The target, a transcriptional repressor from an unclassified Helicobacter, or possibly one domain of it: MIIRRWVVSKAVFTEILKEKKLKITPQRIAILEELEKNGHSSVDDIFNRIKPKVPSVSLATVYKNILTLQSVNILKSVKTPTHKQKYEINIKPHVHLFCKICENLEDFAIDTKEFQEYCRKQSSYHCIEEVSVLLTGICKKCAK

The starting design, a 75-residue minibinder: QSELELGIRAFRYLAKFLRPKKPEFTVMIEFIIPEPDKKTGKLRRVTYTFTFDYTYDPDTDTYTEEFISQEVRRH

Backbone model:
Amino acid sequence: MIIRRWVVSKAVFTEILKEKKLKITPQRIAILEELEKNGHSSVDDIFNRIKPKVPSVSLATVYKNILTLQSVNILKSVKTPTHKQKYEINIKPHVHLFCKICENLEDFAIDTKEFQEYCRKQSSYHCIEEVSVLLTGICKKCAK
Amino acid sequence: QSELELGIRAFRYLAKFLRPKKPEFTVMIEFIIPEPDKKTGKLRRVTYTFTFDYTYDPDTDTYTEEFISQEVRRH
């Protein structure tokens, strides 16, 4: 079993913003850094965590930046059973494993670029814009 | 026909990586595909969702696939 670690640096965030033709700003970098650290986060949590780093930022500005980053697919909204909207970094398409016992959501390490390319090659009639996968099962801890 | 074949091939690709010793999974694969609208000719997004059951038997080193459903949602 190969375990892949994500190593995401400030230089990677700068390149992602540049690739999507977005201005590189302290608030956008701070938002991405907080989401890299904390995974799935709400707008309020992101705001509270970046405020010390970017004191001039308002909640409205954070939300506007999150929507902008979402519109170019740098961020993705995360569905949860609650009404509170959360966001995650969409740097790589990845596969999620949901445990039906403990309800943990984990990232499953598959080379999603290779998987997407395979899927596109299998479909001569379709332009595949996005592929996502959800695995539902019982995690190793819950299965004992 | 060709959408189902895509779903099956995508599932079988993933199944190569799901062969840890004893997992049972429900696998849901979702494709977002732009398709021309018959009336306007303009592209619209269509979501195809395929659901499979995967069960691995370590005694025979084989897996069982069971197609559960295909759902289509036009946006």

The site combines a target strand, running from E129 to G137, with a helix carrying F115, Y118, C119 and Q122 and the loop between them. The binder's first strand pairs with that strand through backbone hydrogen bonds, while its first helix lies against the target helix. Below, residues numbered 79 or higher are the target's, and all others are the binder's.

All structures and outcomes here come from computer prediction, with nothing measured in an assay. Each mutant is built on and compared with the reference, the best design so far.

What does R9→H do to a helix residue that hydrogen-bonds to Q122 and rests against it? The ranking holds steady. Histidine keeps the packing without the hydrogen bond, which suggests the bond is dispensable.

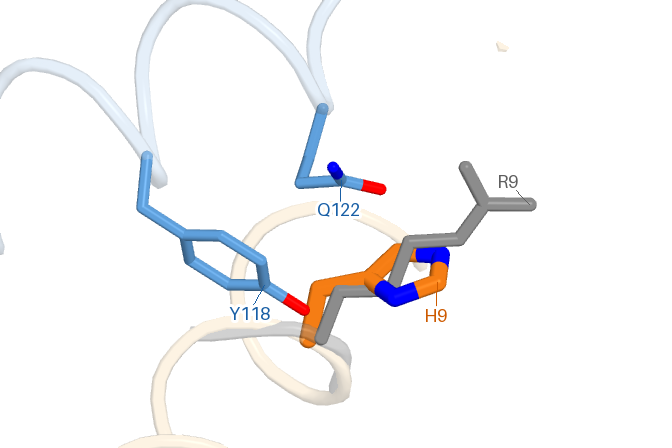
R9→H near Y118 and Q122, with the old side chain gray, the new one orange and target residues blue. Dashes in these pictures mark polar contacts in a single prediction; the text counts only contacts that most of the models share.

How does E24→F fare, where the glutamate only grazes T136 and G137? Predicted affinity is essentially unchanged. The ring makes the same glancing contacts, so it seems to find no surface to cover. Elsewhere, E30 meets K79 and L18 leaves F108.

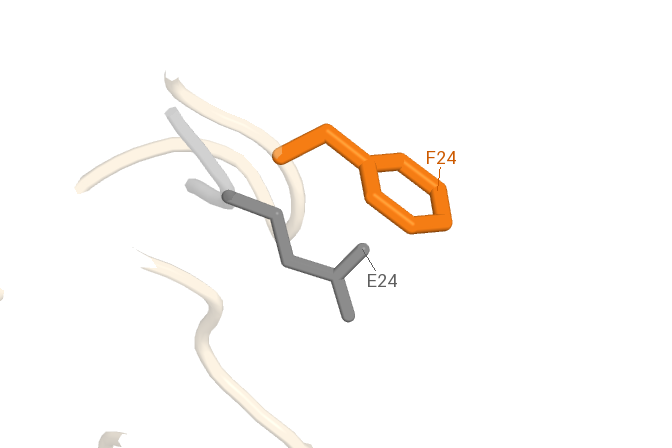
E24→F, with no target residue near enough to be drawn.

What follows from L6→I + I32→A + R45→E? L6 nestles against C119, S123 and I128, I32 packs and pairs its backbone with E129 and E130, and R45 forms a salt bridge with E129. This mutant ranks worse. I6 touches only Q122 and S123, A32 keeps the backbone bonds but stops packing on E129, and E45 has no stable partner. Lost helix packing and an acid in place of the salt bridge are both plausible causes.

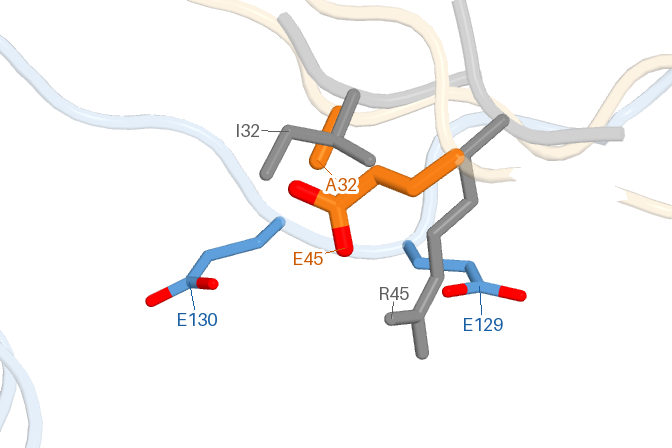
I32→A + R45→E beside E129 and E130.

What about E24→L, another replacement for the glutamate that skims T136 and G137? It ranks level with the reference. Leucine brushes those two and K100, while K21 reaches F108 and E30 reaches K79. Position 24 appears too peripheral to matter much.

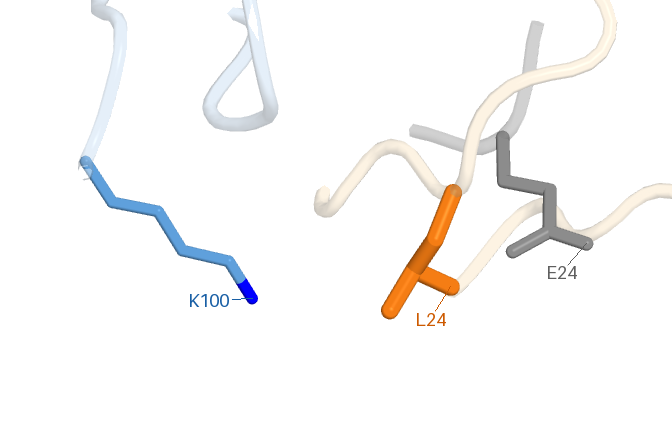
E24→L near K100.

How does the binder respond to I29→N + E35→Y + R45→L? I29 lies on V133, E35 hardly reaches H126, and R45 pairs with E129. Predicted affinity decreases sharply, and no reliable binding arrangement emerges. Polar asparagine may suit the surface at V133 poorly, but the salt bridging arginine is also gone, so the cause stays open.

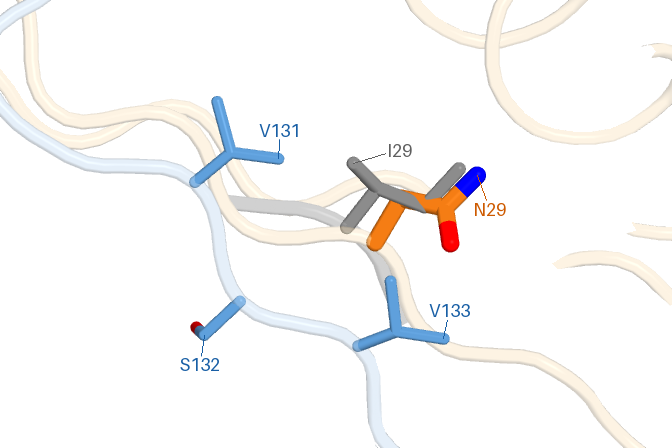
I29→N with V131, S132 and V133.

What comes of R9→Q + L14→I + E30→L? R9 bonds to Q122, L14 contacts I110, F115 and V133, and E30 pairs with the backbone of S132. The ranking barely moves. Q9 stays against Q122 and bonds to Y118, I14 keeps F115 and V133, and L30 retains the backbone pairing. Position 14 remains hydrophobic and the strand stays paired, which probably explains the tolerance.

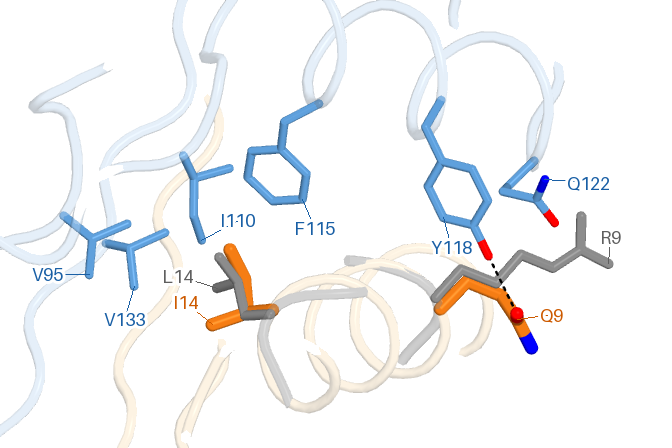
L14→I + R9→Q among I110, F115, Y118, Q122 and V133, with the old binder overlaid on the new pose.

What happens with I33→Q, where isoleucine sits against H126 and I128? The mutant underperforms in silico. Glutamine gives up both contacts and lies against Y125. This single change suggests that the loop around I128 prefers a nonpolar partner.

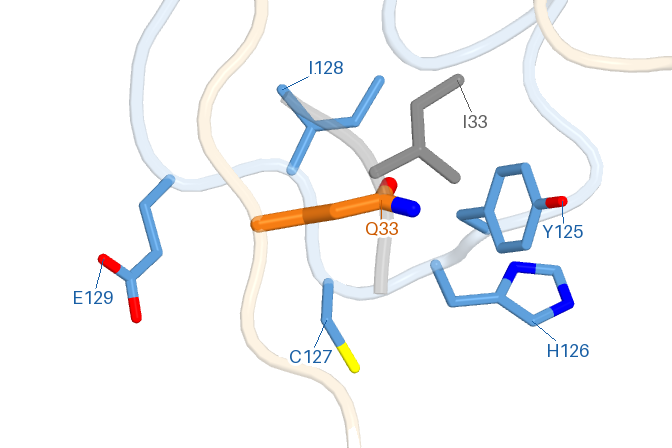
I33→Q beside the stretch from Y125 to E129.

Where does F25→S + I33→V + P34→Q lead? F25 rests on L97, I33 on H126 and I128, and P34 on C127. Predicted affinity decreases. S25 merely grazes T136, although V33 keeps both partners and adds C127, and Q34 bonds to E129 and the backbone of C127. L6 and K21 also gain contacts. Lost hydrophobic bulk at 25 might outweigh all this, but that change is not tested alone.

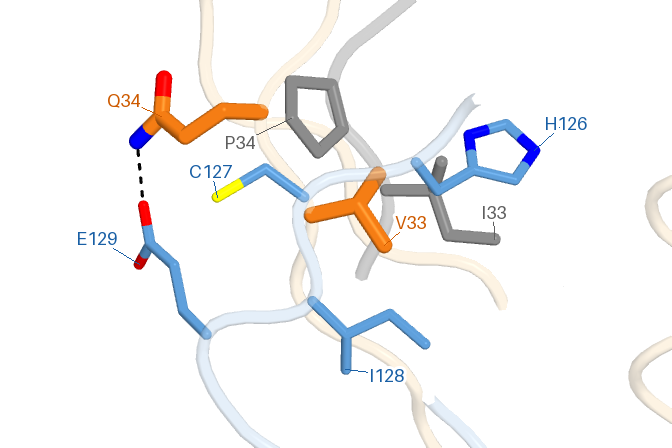
I33→V + P34→Q with H126, C127, I128 and E129.

What is the effect of I32→H, at a residue that packs and pairs its backbone with E129 and E130? The two designs rank about equally. Histidine stops packing on E129 but keeps the rest, so the backbone probably does most of the work here.

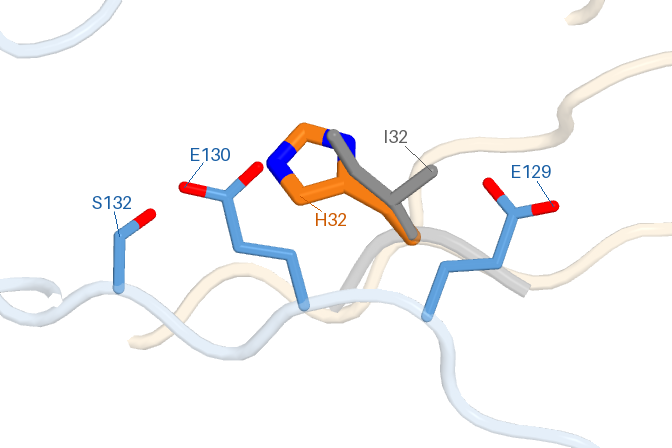
I32→H near E129, E130 and S132.

How about S2→N + R9→K + Y48→R? S2 skims Y125 and H126, R9 bonds to Q122, and Y48 has no lasting target contact. There is no clear shift in predicted affinity. N2 brushes S124, K9 reproduces the arginine's contacts, and R48 hydrogen-bonds to Y125. L6 and E35 also reach Y125, and E30 meets K79. These extra contacts apparently add little overall.

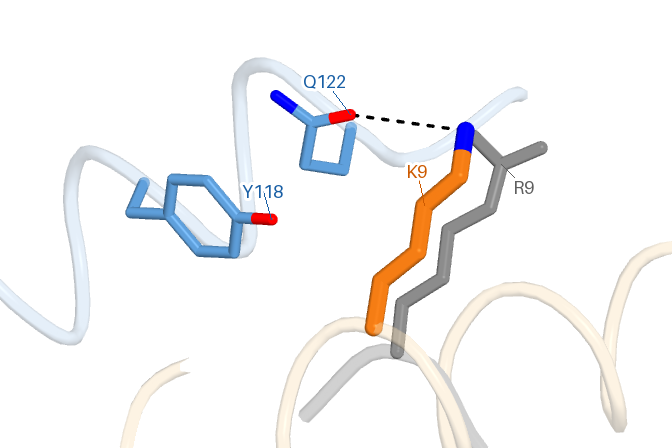
R9→K near Y118 and Q122.

What does Y13→Q + M28→Y + F31→W bring? Y13 covers F115 and Y118, M28 pairs with the backbone of L134, and F31 fits among C119, I128 and V131. The mutant ranks far worse and yields no trustworthy model of the complex. Tryptophan may be too large for that pocket, and glutamine removes aromatic packing, but the three changes cannot be separated.

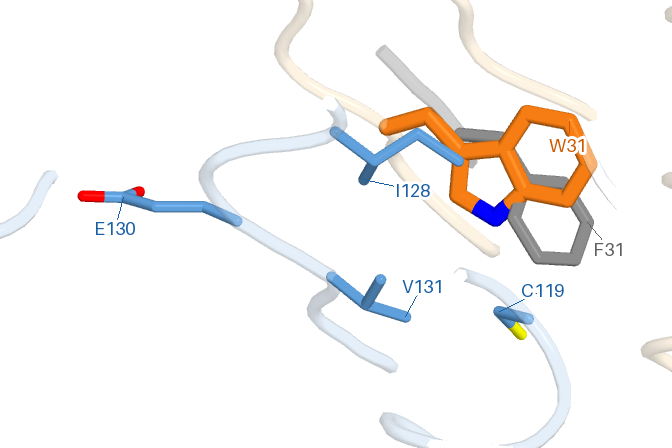
F31→W with C119, I128, E130 and V131.

How does L14→R play out, where leucine touches I110, F115 and V133? It underperforms in silico by a wide margin, leaving the binder's placement uncertain. Since the mutant with isoleucine here holds its rank, the likely problem is a long, charged side chain in a hydrophobic cluster.

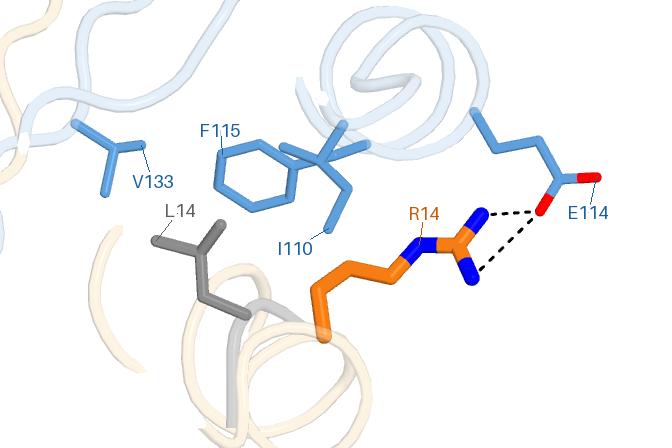
L14→R among I110, E114, F115 and V133.

What results from I29→S + E30→Y + F31→D? I29 contacts V133, E30 pairs with S132, and F31 occupies the pocket at C119, I128 and V131. Predicted affinity decreases steeply, with no dependable pose to inspect. Two hydrophobic side chains become polar or charged together, probably stripping the paired strand of its packing, though neither is isolated.

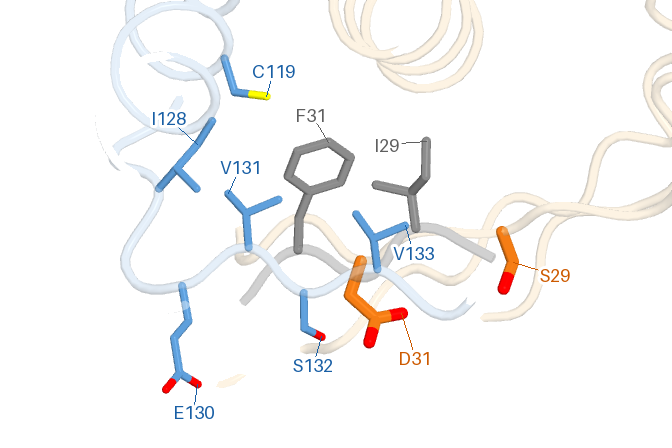
F31→D + I29→S near C119, I128, V131 and V133, with the mutant overlaid on the earlier design's pose.

What does F25→L do to the residue resting on L97? This mutant outperforms the reference in silico and replaces it. Leucine only lightly touches L97, L135, T136 and G137. A smaller side chain that is still hydrophobic may fit more easily, but the contacts do not explain the gain.

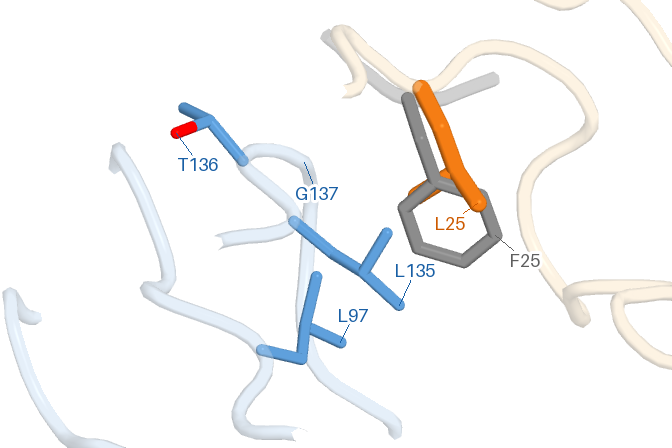
F25→L with L97, L135, T136 and G137.

How does I32→Y compare, given that I32 now packs on E130 and pairs with the backbone of E129 and E130? The result is close to a tie. Tyrosine keeps those contacts, while K21 meets F108 and K22 leaves I138. As with histidine, the backbone pairing seems to be what counts.

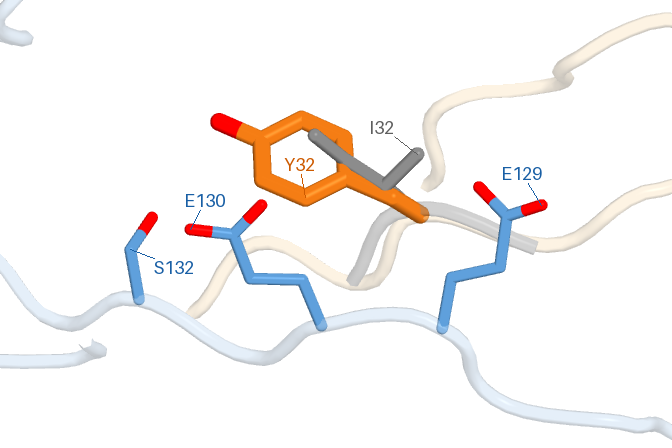
I32→Y near E129, E130 and S132, with the old binder overlaid on the new pose.

What happens with S2→N + P34→L + T62→I? P34 rests on C127, while S2 and T62 have no stable target partners. Predicted affinity increases, and all three changes enter the reference. L34 packs on C127 and E129 and forms a backbone hydrogen bond with C127. N2 grazes H126, and I62 still has no stable partner. K21 and K22 reach F108, and K22 trades packing on I138 for a bond to its backbone.

Unlike proline, leucine has a backbone NH, which may extend the strand pairing. However, Q34 makes that bond in a mutant that ranks worse, so the bond guarantees nothing, and the credit stays with the trio.

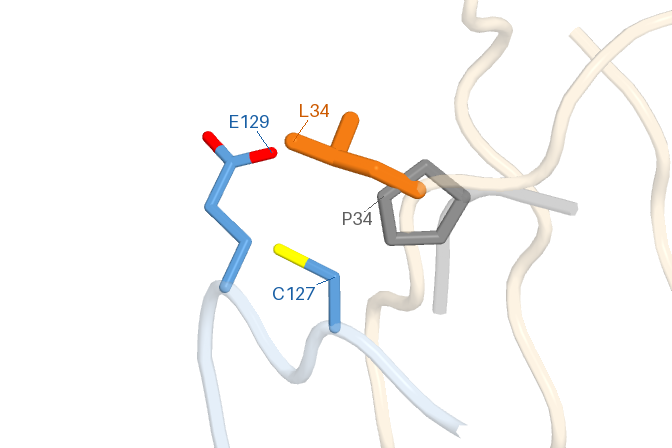
P34→L beside C127 and E129.

What comes of Y13→E + E30→D + L34→F? Y13 covers F115 and Y118, E30 bridges to K79 and pairs with S132, and L34 bonds to C127 and packs on it and E129. The mutant ranks much worse. E13 still touches both rings and D30 keeps both links, but F34 retains only E129. The helix also loses the contacts of L6 with C119, R9 with Q122 and L14 with I110, despite a few gains elsewhere. A charge against aromatic rings and the lost C127 bond could each contribute.

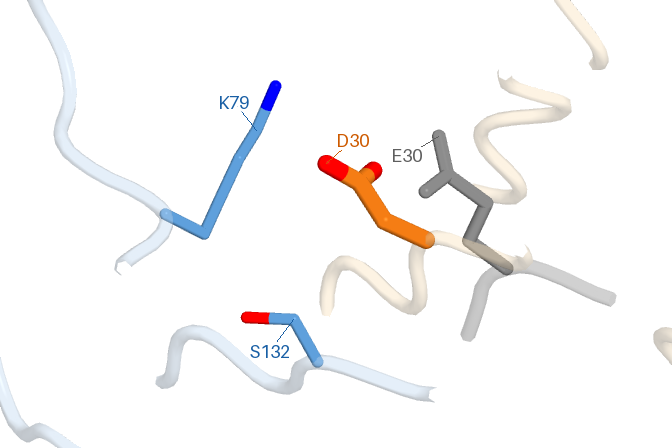
E30→D with K79 and S132.

The best design carries S2→N + F25→L + P34→L + T62→I and ranks far better than the start, with a confidently predicted interface: QNELELGIRAFRYLAKFLRPKKPELTVMIEFIILEPDKKTGKLRRVTYTFTFDYTYDPDTDIYTEEFISQEVRRH

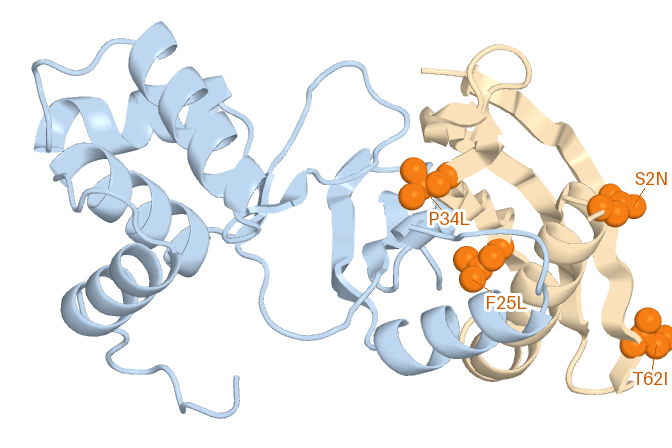
The final complex, with the target pale blue, the binder pale orange and the side chains that differ from the start as orange spheres.

For this target, the predictions favor a strand paired through binder positions 26, 28, 30, 32 and 34, backed by hydrophobic packing. The clearest preferences are an aliphatic residue at 14 and leucine over phenylalanine at 25, along with isoleucine over glutamine at 33. The best model also places L6 and F31 against C119 and I128, and L18 and V27 against L135.

Evidence from combined changes supports keeping Y13, I29, F31 and the R45 salt bridge, and using leucine at 34. Positions 9, 24 and 32 accept varied side chains with little predicted effect. Above all, the predictions argue against putting charged or polar groups where the binder covers the hydrophobic surface formed by I110, F115, I128 and V133.